# Fitting a helical minibinder to a thioredoxin-like surface

How does a pair of helices cover a surface where aromatic rings, exposed backbone and charges of both signs lie side by side? That is the problem posed by this site on a thioredoxin-like fold domain-containing protein from Bacillota. It is built mostly from loops, and a binder must bury its nonpolar parts without stranding polar groups away from water. All structures and binding effects here are computed, and none has been tested by experiment.

Target sequence: MMKKKILLLLSVLLLWGCQSTPIPTKTLKQKTTLSFFYVETCSQCKAFKKEAIPYLEKMYGDSLVIQLYDLDDEKTEPIYDKVIDSLQDFDQEFYKKGPFYAVEGYFATVGYTSGDEEELAKDIEKAVNHEELGYELEAYRFLYKES

Starting binder, 66 residues: QQQQYQGLSSAEIRRLIRELERLEQQALRAYREAGGTQAAFDEFIEIALAARKEMRELERVLEQQQ

Folding the sequences together gives this model.
Amino acid sequence: MMKKKILLLLSVLLLWGCQSTPIPTKTLKQKTTLSFFYVETCSQCKAFKKEAIPYLEKMYGDSLVIQLYDLDDEKTEPIYDKVIDSLQDFDQEFYKKGPFYAVEGYFATVGYTSGDEEELAKDIEKAVNHEELGYELEAYRFLYKES
Amino acid sequence: QQQQYQGLSSAEIRRLIRELERLEQQALRAYREAGGTQAAFDEFIEIALAARKEMRELERVLEQQQ
Repeated sequence: MMKKKILLLLSVLLLWGCQSTPIPTKTLKQKTTLSFFYVETCSQCKAFKKEAIPYLEKMYGDSLVIQLYDLDDEKTEPIYDKVIDSLQDFDQEFYKKGPFYAVEGYFATVGYTSGDEEELAKDIEKAVNHEELGYELEAYRFLYKES
Repeated sequence: QQQQYQGLSSAEIRRLIRELERLEQQALRAYREAGGTQAAFDEFIEIALAARKEMRELERVLEQQQ
């Protein structure tokens, strides 16, 4: 009956991992915009919409404005290009690939992995407070040019 | 956490970093060779991202050994 014991262990782990904690509420010290650029069929984009957006909306409320832009919409291109032109050392290999999200004036990131929403929320607060960003989400992250 | 890497020598950590860099580059090359489309990106970016994240974790462990 080894399969039954393995399923029991997985069920217990899932219950502990699925135990939801209340999302803390905070107000960012400056009203901040996150621009999310997606492709409709993109799986990581769907994960961001399902996990990160609700988490950030609950935590930051009106202090964080989240704007969604479809990369396949022609109206998105000038908005997207303005962000790209504002970044240090953006890798053109990732041009027009979703997910892409920009915390305006601070940083932008290519890619999203399920479960990253808590660390992303911490990085947004660190950015607004002019603190060093965490290492956990620095892969394919680009800083805004200084102005 | 970095606890899973306790007990590895600096040489072992550097070897793992090189293997992860190779994996990341292989995933990005596959993306390019598949035409650089969003579908190819979806398929390969998760691999590349995971490899880069692990490399950064190992680099921090290496710095702490100095």

Each design is made from the best one so far, called the reference, and is compared with it. Swaps are always in the binder, and they carry forward only when a design becomes the new reference.

## The second helix and the target's loops

The first design makes the swap F41I and ranks far worse. In the starting binder, F41 projects from the second helix against target F94, K97 and V110. With isoleucine, the binder cannot be placed reliably on the target. Hydrophobicity alone seems insufficient, perhaps because a short, branched side chain cannot fill the space of a flat ring.

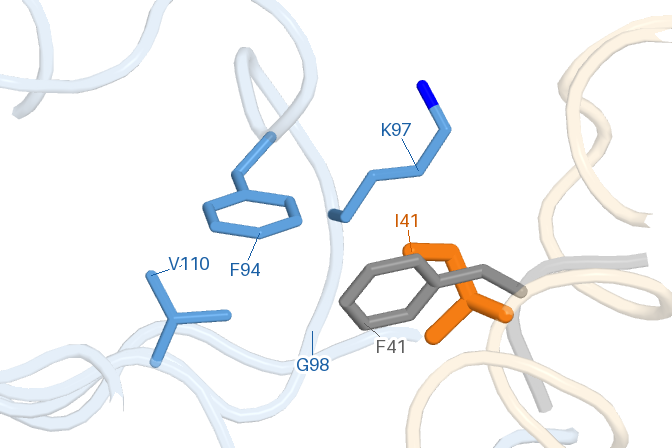
F41I laid onto the earlier pose near target F94, K97 and V110, with the old side chain gray, the new one orange and target residues blue. Each close-up shows one of several predicted models, with close polar atoms joined by dashes; only those that persist from model to model count as bonds in the text.

With E24A, L49A and K53I together, predicted binding is much weaker. E24, on the first helix, gives up its hydrogen bond to target Y140. L49 lies against target G111 and Y140, whereas alanine only grazes target A139, and isoleucine cannot replace the salt bridge from K53 to target D116. Binder F44 picks up target F94 and Y140, evidently without compensating. The cost cannot be assigned to any one swap.

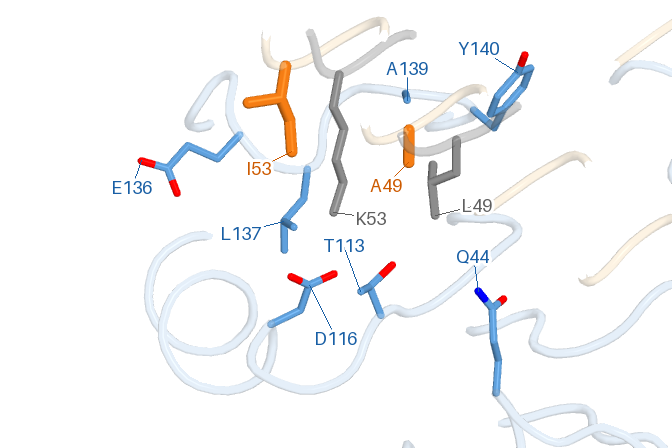
L49A and K53I, with target D116, E136, A139 and Y140.

D42L is expected to give a weaker binder. The aspartate, on the second helix, rests against target C42, and leucine keeps that contact while reaching target Q44. Elsewhere, binder I45 gains target F94 and binder Q38 loses its packing against target K97. These mixed changes do not clearly explain the decline.

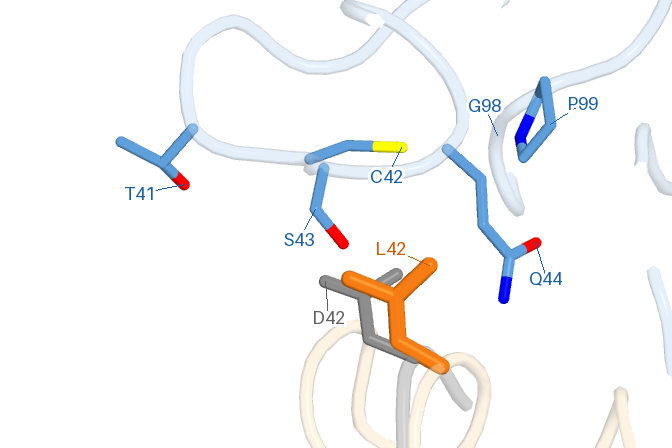
D42L beside target C42, S43 and Q44.

Combining Q38F, L49A and R52E makes the modelled interface deteriorate sharply, and no convincing bound arrangement remains. In the reference, Q38 hydrogen-bonds to the backbone of target G98, L49 covers target G111 and Y140, and R52 leans on target A139. Phenylalanine cannot make that bond, alanine offers little surface, and glutamate brings negative charge toward an acidic loop. Any of these could contribute.

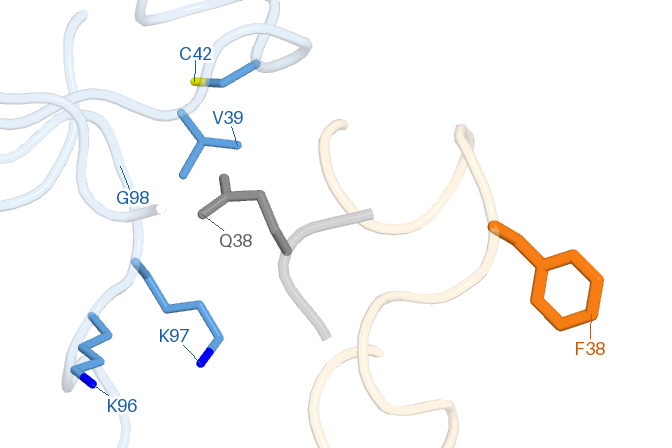
Q38F laid onto the earlier pose, near target V39, K97 and G98.

Q38L alone also ranks far worse. Leucine still meets target V39 and K97, but loses both the packing and the backbone hydrogen bond at target G98. New contacts from binder D42 and E46 to target S43 and Q44, respectively, do not rescue it. Since leucine is close to glutamine in size, the amide looks like the important feature.

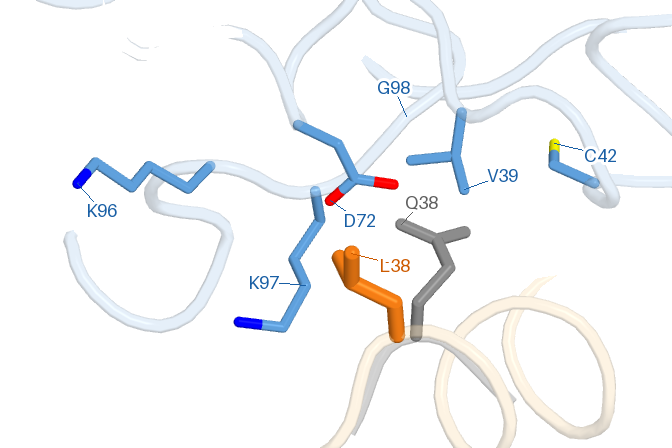
Q38L among target V39, K97 and G98.

For D42Y, predicted binding is weaker. The tyrosine stays against target C42 and adds a hydrogen bond to its backbone. On the first helix, however, L28 loses its packing against target F94, as do Y31 and R32 against target E93. Accommodating the ring may shift the binder, at a cost that outweighs the gains along the second helix.

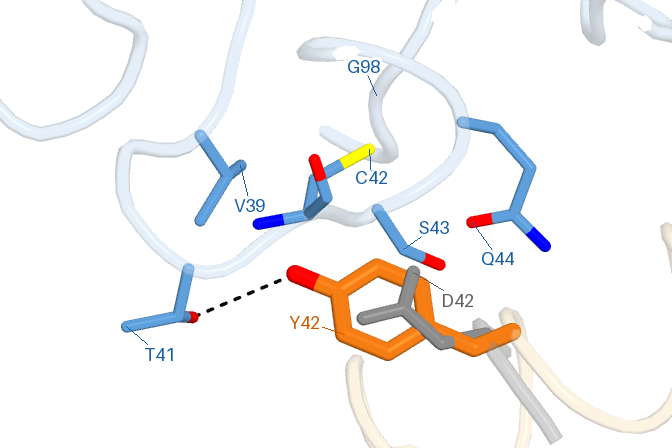
D42Y with target T41, C42 and S43.

The modelled interface deteriorates with F41Y, though less than with isoleucine. Tyrosine retains target F94, K97 and V110 and extends to target G98 and P99, while binder Q38 and D42 lose their packing against target G98 and C42, respectively. The ring appears to suit the site, but the hydroxyl may crowd it or be costly to remove from water.

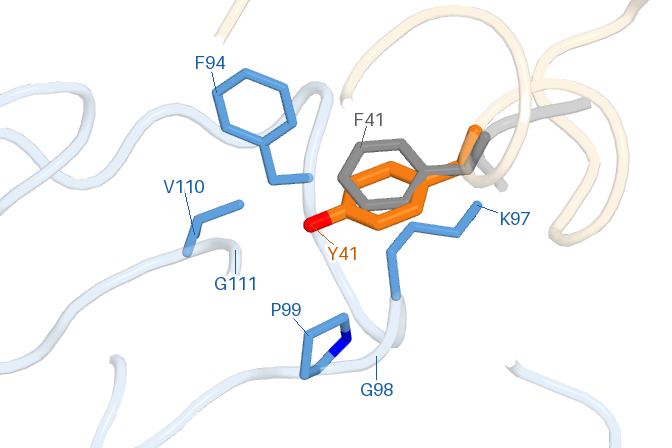
F41Y among target F94, K97, G98, P99 and V110.

## The two ends of the second helix

R56K leaves predicted binding essentially unchanged, so the starting binder remains the reference. Arginine both lies against target E138 and forms a salt bridge with it, whereas lysine keeps only the packing. This suggests that the bridge contributes little, as is common for ion pairs that compete with water.

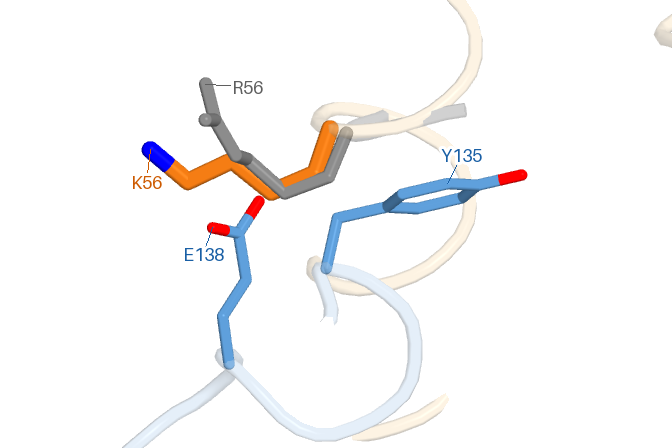
R56K with target Y135 and E138.

Back near the start of the helix, Q38G is expected to make a far weaker binder. Glycine removes the side chain that meets target V39, K97 and G98, and the binder's placement becomes uncertain. It may loosen the helix as well. Like leucine and phenylalanine, it has no side-chain donor to offer the target backbone.

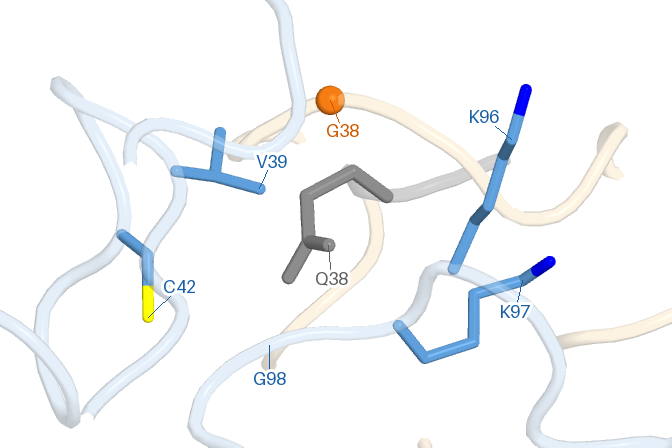
Q38G near target V39, K97 and G98.

The F41E design ranks far worse, and it yields no dependable complex. A carboxylate replaces the ring that sits against target F94 and V110, where shedding water would probably be expensive. The positive charge of nearby target K97 apparently offers no adequate compensation.

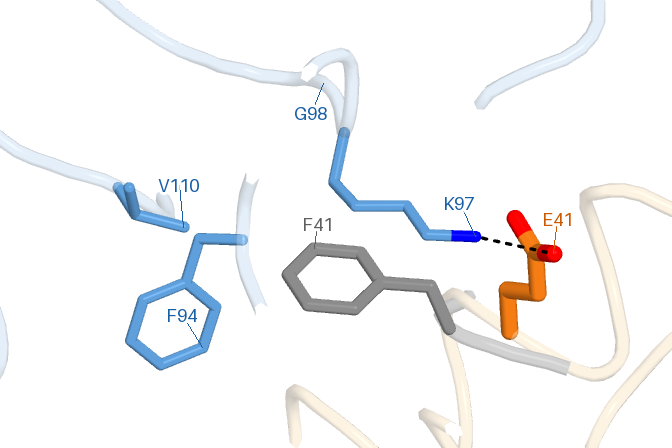
F41E with target F94, K97 and V110.

At the far end of the helix, R60H improves the modelled interface, and this design becomes the reference. Histidine, like arginine, lies against target Y135 and hydrogen-bonds to it. The differences appear elsewhere: binder F44 gains target F94 and Y140, and L49 gains target Y112, while binder L28, Y31 and Q38 each lose some packing. A compact ring may seat the helix more favorably, although the local contacts alone do not explain the gain.

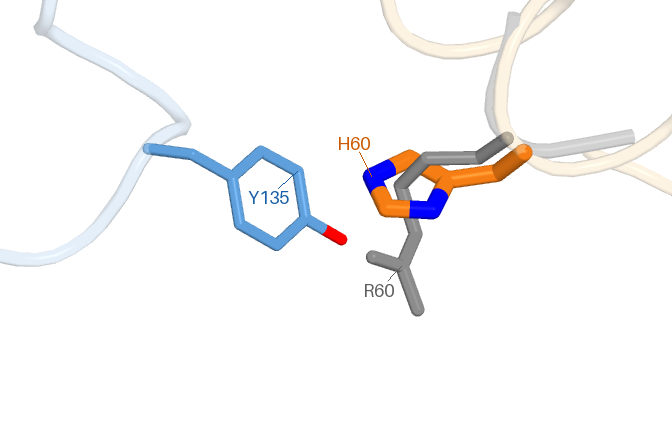
R60H beside target Y135, with the old binder laid onto the new pose.

## The aromatic patch and its borders

Adding F41Q to the H60 reference makes predicted binding much weaker. Without the ring against target F94, K97 and V110, the binder again finds no well-defined position. Glutamine is neutral, so charge alone is unlikely to explain the glutamate result. Loss of the aromatic surface is what these two swaps share with isoleucine.

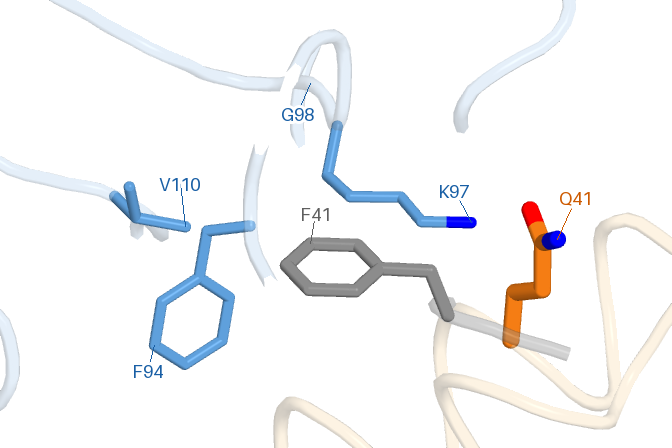
F41Q near target F94, K97 and V110.

One helical turn along, I45H is expected to make a stronger binder, and it joins H60 in the reference. Isoleucine meets only target Y140, whereas histidine spans target F94, V110 and Y140. Binder L28 and Y31 also engage target F94, and Q38 regains its packing against target G98, although binder F44 and A48 lose contacts with the aromatic patch. The flat imidazole probably fits among these target side chains better than a branched group does.

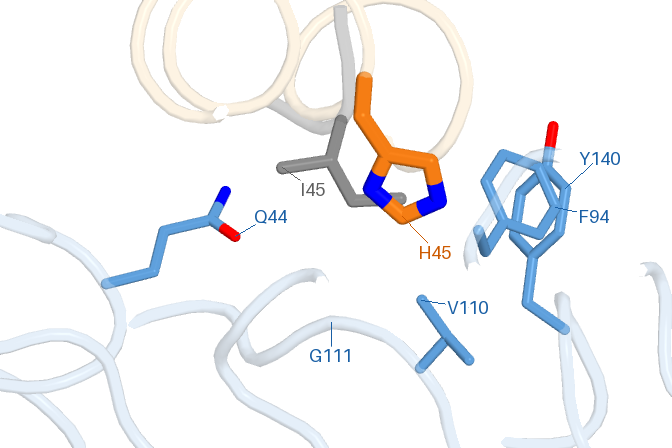
I45H among target F94, V110 and Y140.

With D42K, the modelled interface deteriorates badly. By now the aspartate only brushes target T41, C42, S43 and G98, and lysine is similarly peripheral. Binder Q38 loses packing against target G98 while E46 gains a hydrogen bond to target Q44, which hardly accounts for so large an effect. Leucine and tyrosine both rank worse here and lysine far worse, so a small, negatively charged side chain may matter in ways that contacts do not show.

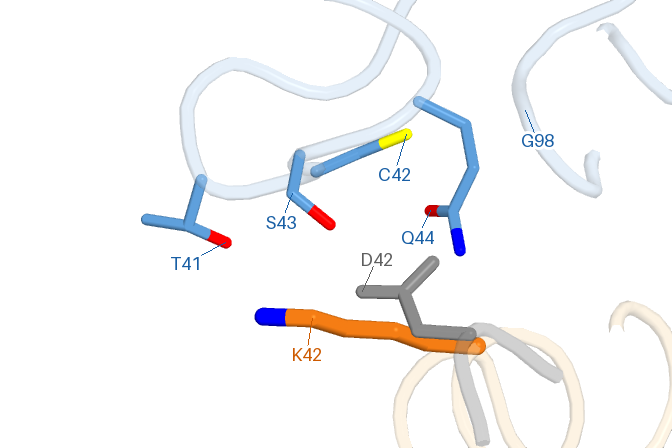
D42K beside target T41, S43 and Q44.

A design carrying L28Y, Y31E and R52S ranks far worse. Y28 keeps the leucine's contact with target F94, reaches target E93 and hydrogen-bonds to target D91. The other swaps remove contacts. Y31 bonds to the backbone of target E93 and rests against target F94 and K97, while glutamate scarcely reaches that lysine. Serine largely gives up the hold of R52 on target A139 and Y140. These losses plausibly dominate, but their effects cannot be separated.

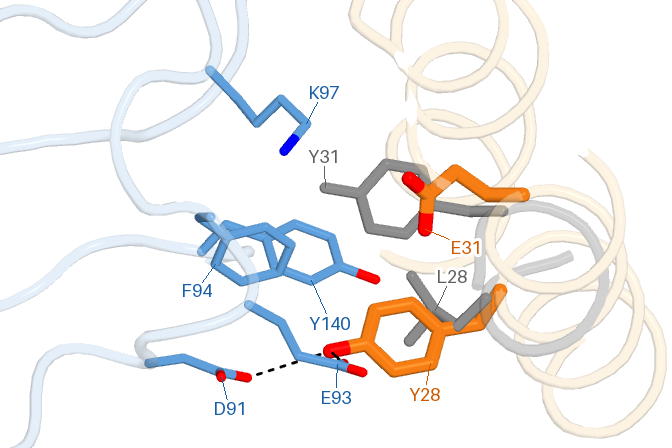
L28Y and Y31E, with target D91, E93, F94 and K97.

F41Y, now alongside H45 and H60, again weakens predicted binding. Tyrosine preserves the ring's contacts, adds target G98 and this time forms a hydrogen bond to the backbone of target G111. That bond may not repay the cost of desolvating and fitting the hydroxyl. Phenylalanine is favored in both backgrounds.

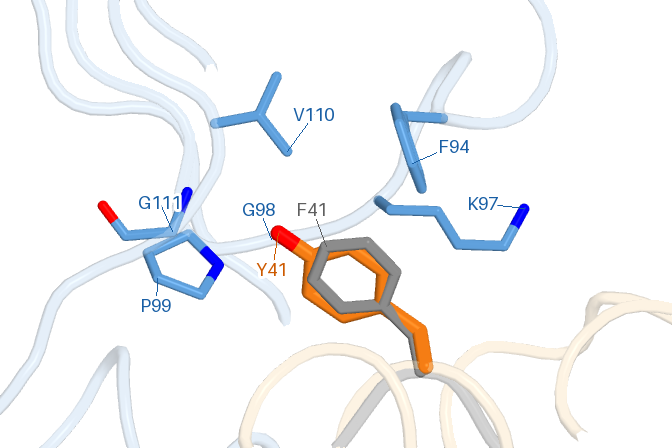
F41Y with target F94, G98, V110 and G111.

## The first helix and the rim

Together, L28H, E57V and H60I rank about level with the reference and are not kept. Position 28 trades target F94 for packing and a hydrogen bond with target Y140. Valine loses the packing and hydrogen bond that E57 makes with target Y135, while I60 stays against that ring as histidine does. Gains and losses may cancel, or these positions may simply be tolerant.

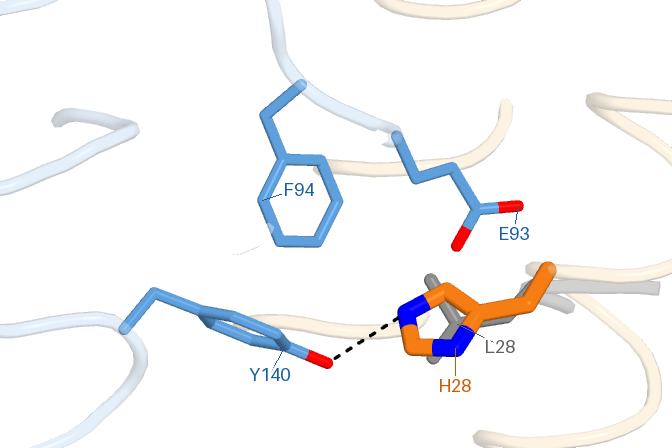
L28H near target E93, F94 and Y140.

L28M makes no appreciable difference to predicted binding, and leucine stays. Methionine covers the same target F94, while binder R32 gains packing against target E93 and Y31 loses it against target F94. Either aliphatic side chain seems adequate here.

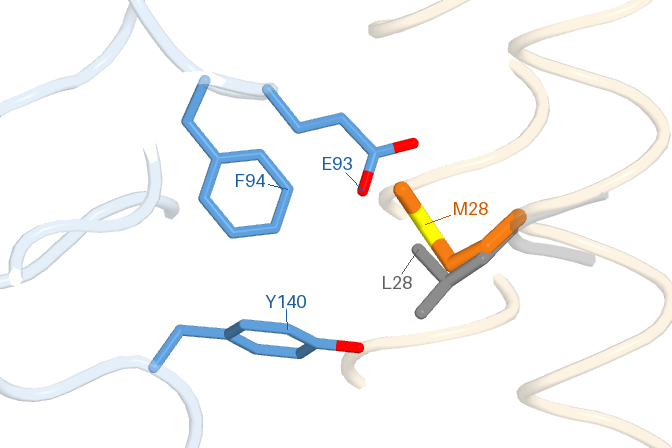
L28M with target E93, F94 and Y140.

With Q1N, G36M and R56L, predicted binding is stronger, and all three swaps are kept. Position 1 has no persistent target contact before or after. In the loop between the helices, M36 preserves the glycine's backbone hydrogen bond to target K97 and adds side-chain packing against target E93. L56 exchanges the salt bridge to target E138 for packing against target E138 and A139, consistent with the earlier hint that the bridge is dispensable. Added nonpolar contact at positions 36 and 56 is a reasonable explanation, but no design isolates either swap.

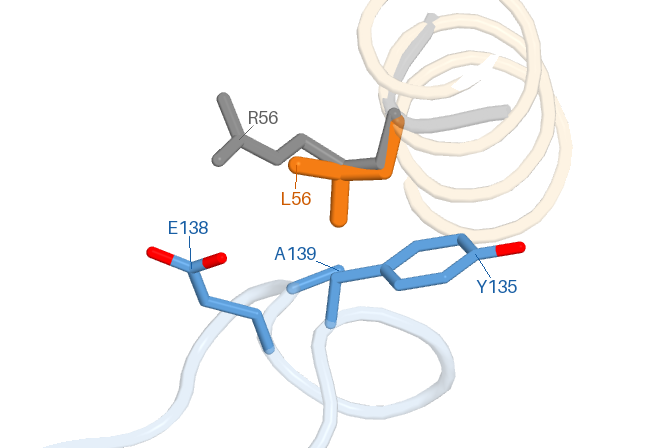
R56L beside target Y135, E138 and A139.

## The whole interface

This last design is the best overall and ranks far better than the start, with a confidently modelled interface. It carries Q1N, G36M, I45H, R56L and R60H.

Final sequence: NQQQYQGLSSAEIRRLIRELERLEQQALRAYREAGMTQAAFDEFHEIALAARKEMLELEHVLEQQQ

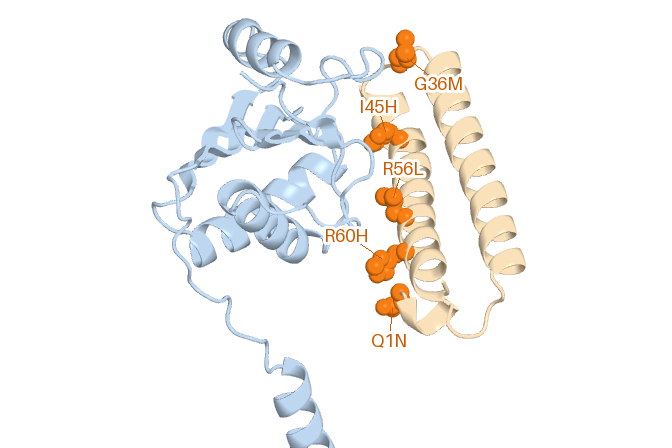
The final complex, with the target pale blue, the binder pale orange and side chains that differ from the start shown as orange spheres.

The predictions favor an aromatic center flanked by hydrogen bonds to the target's backbone. At binder position 41 they prefer phenylalanine against target F94, K97 and V110, with histidine at 45 extending the cover to target Y140. At 38 they prefer glutamine, whose amide reaches the backbone of target G98, and at 42 aspartate outranks every replacement tried. Binder E24, Y31, L49, R52 and K53 look worth preserving, although the evidence comes only from combined swaps.

The rim appears more permissive. Leucine or methionine serves at 28, histidine is favored over arginine at 60 beside target Y135, and methionine at 36 with leucine at 56 belongs to a favorable combination. The predictions argue against removing or hydroxylating the ring at 41, losing the amide at 38, and placing a larger side chain, especially a positive one, at 42, even where such a swap adds contacts.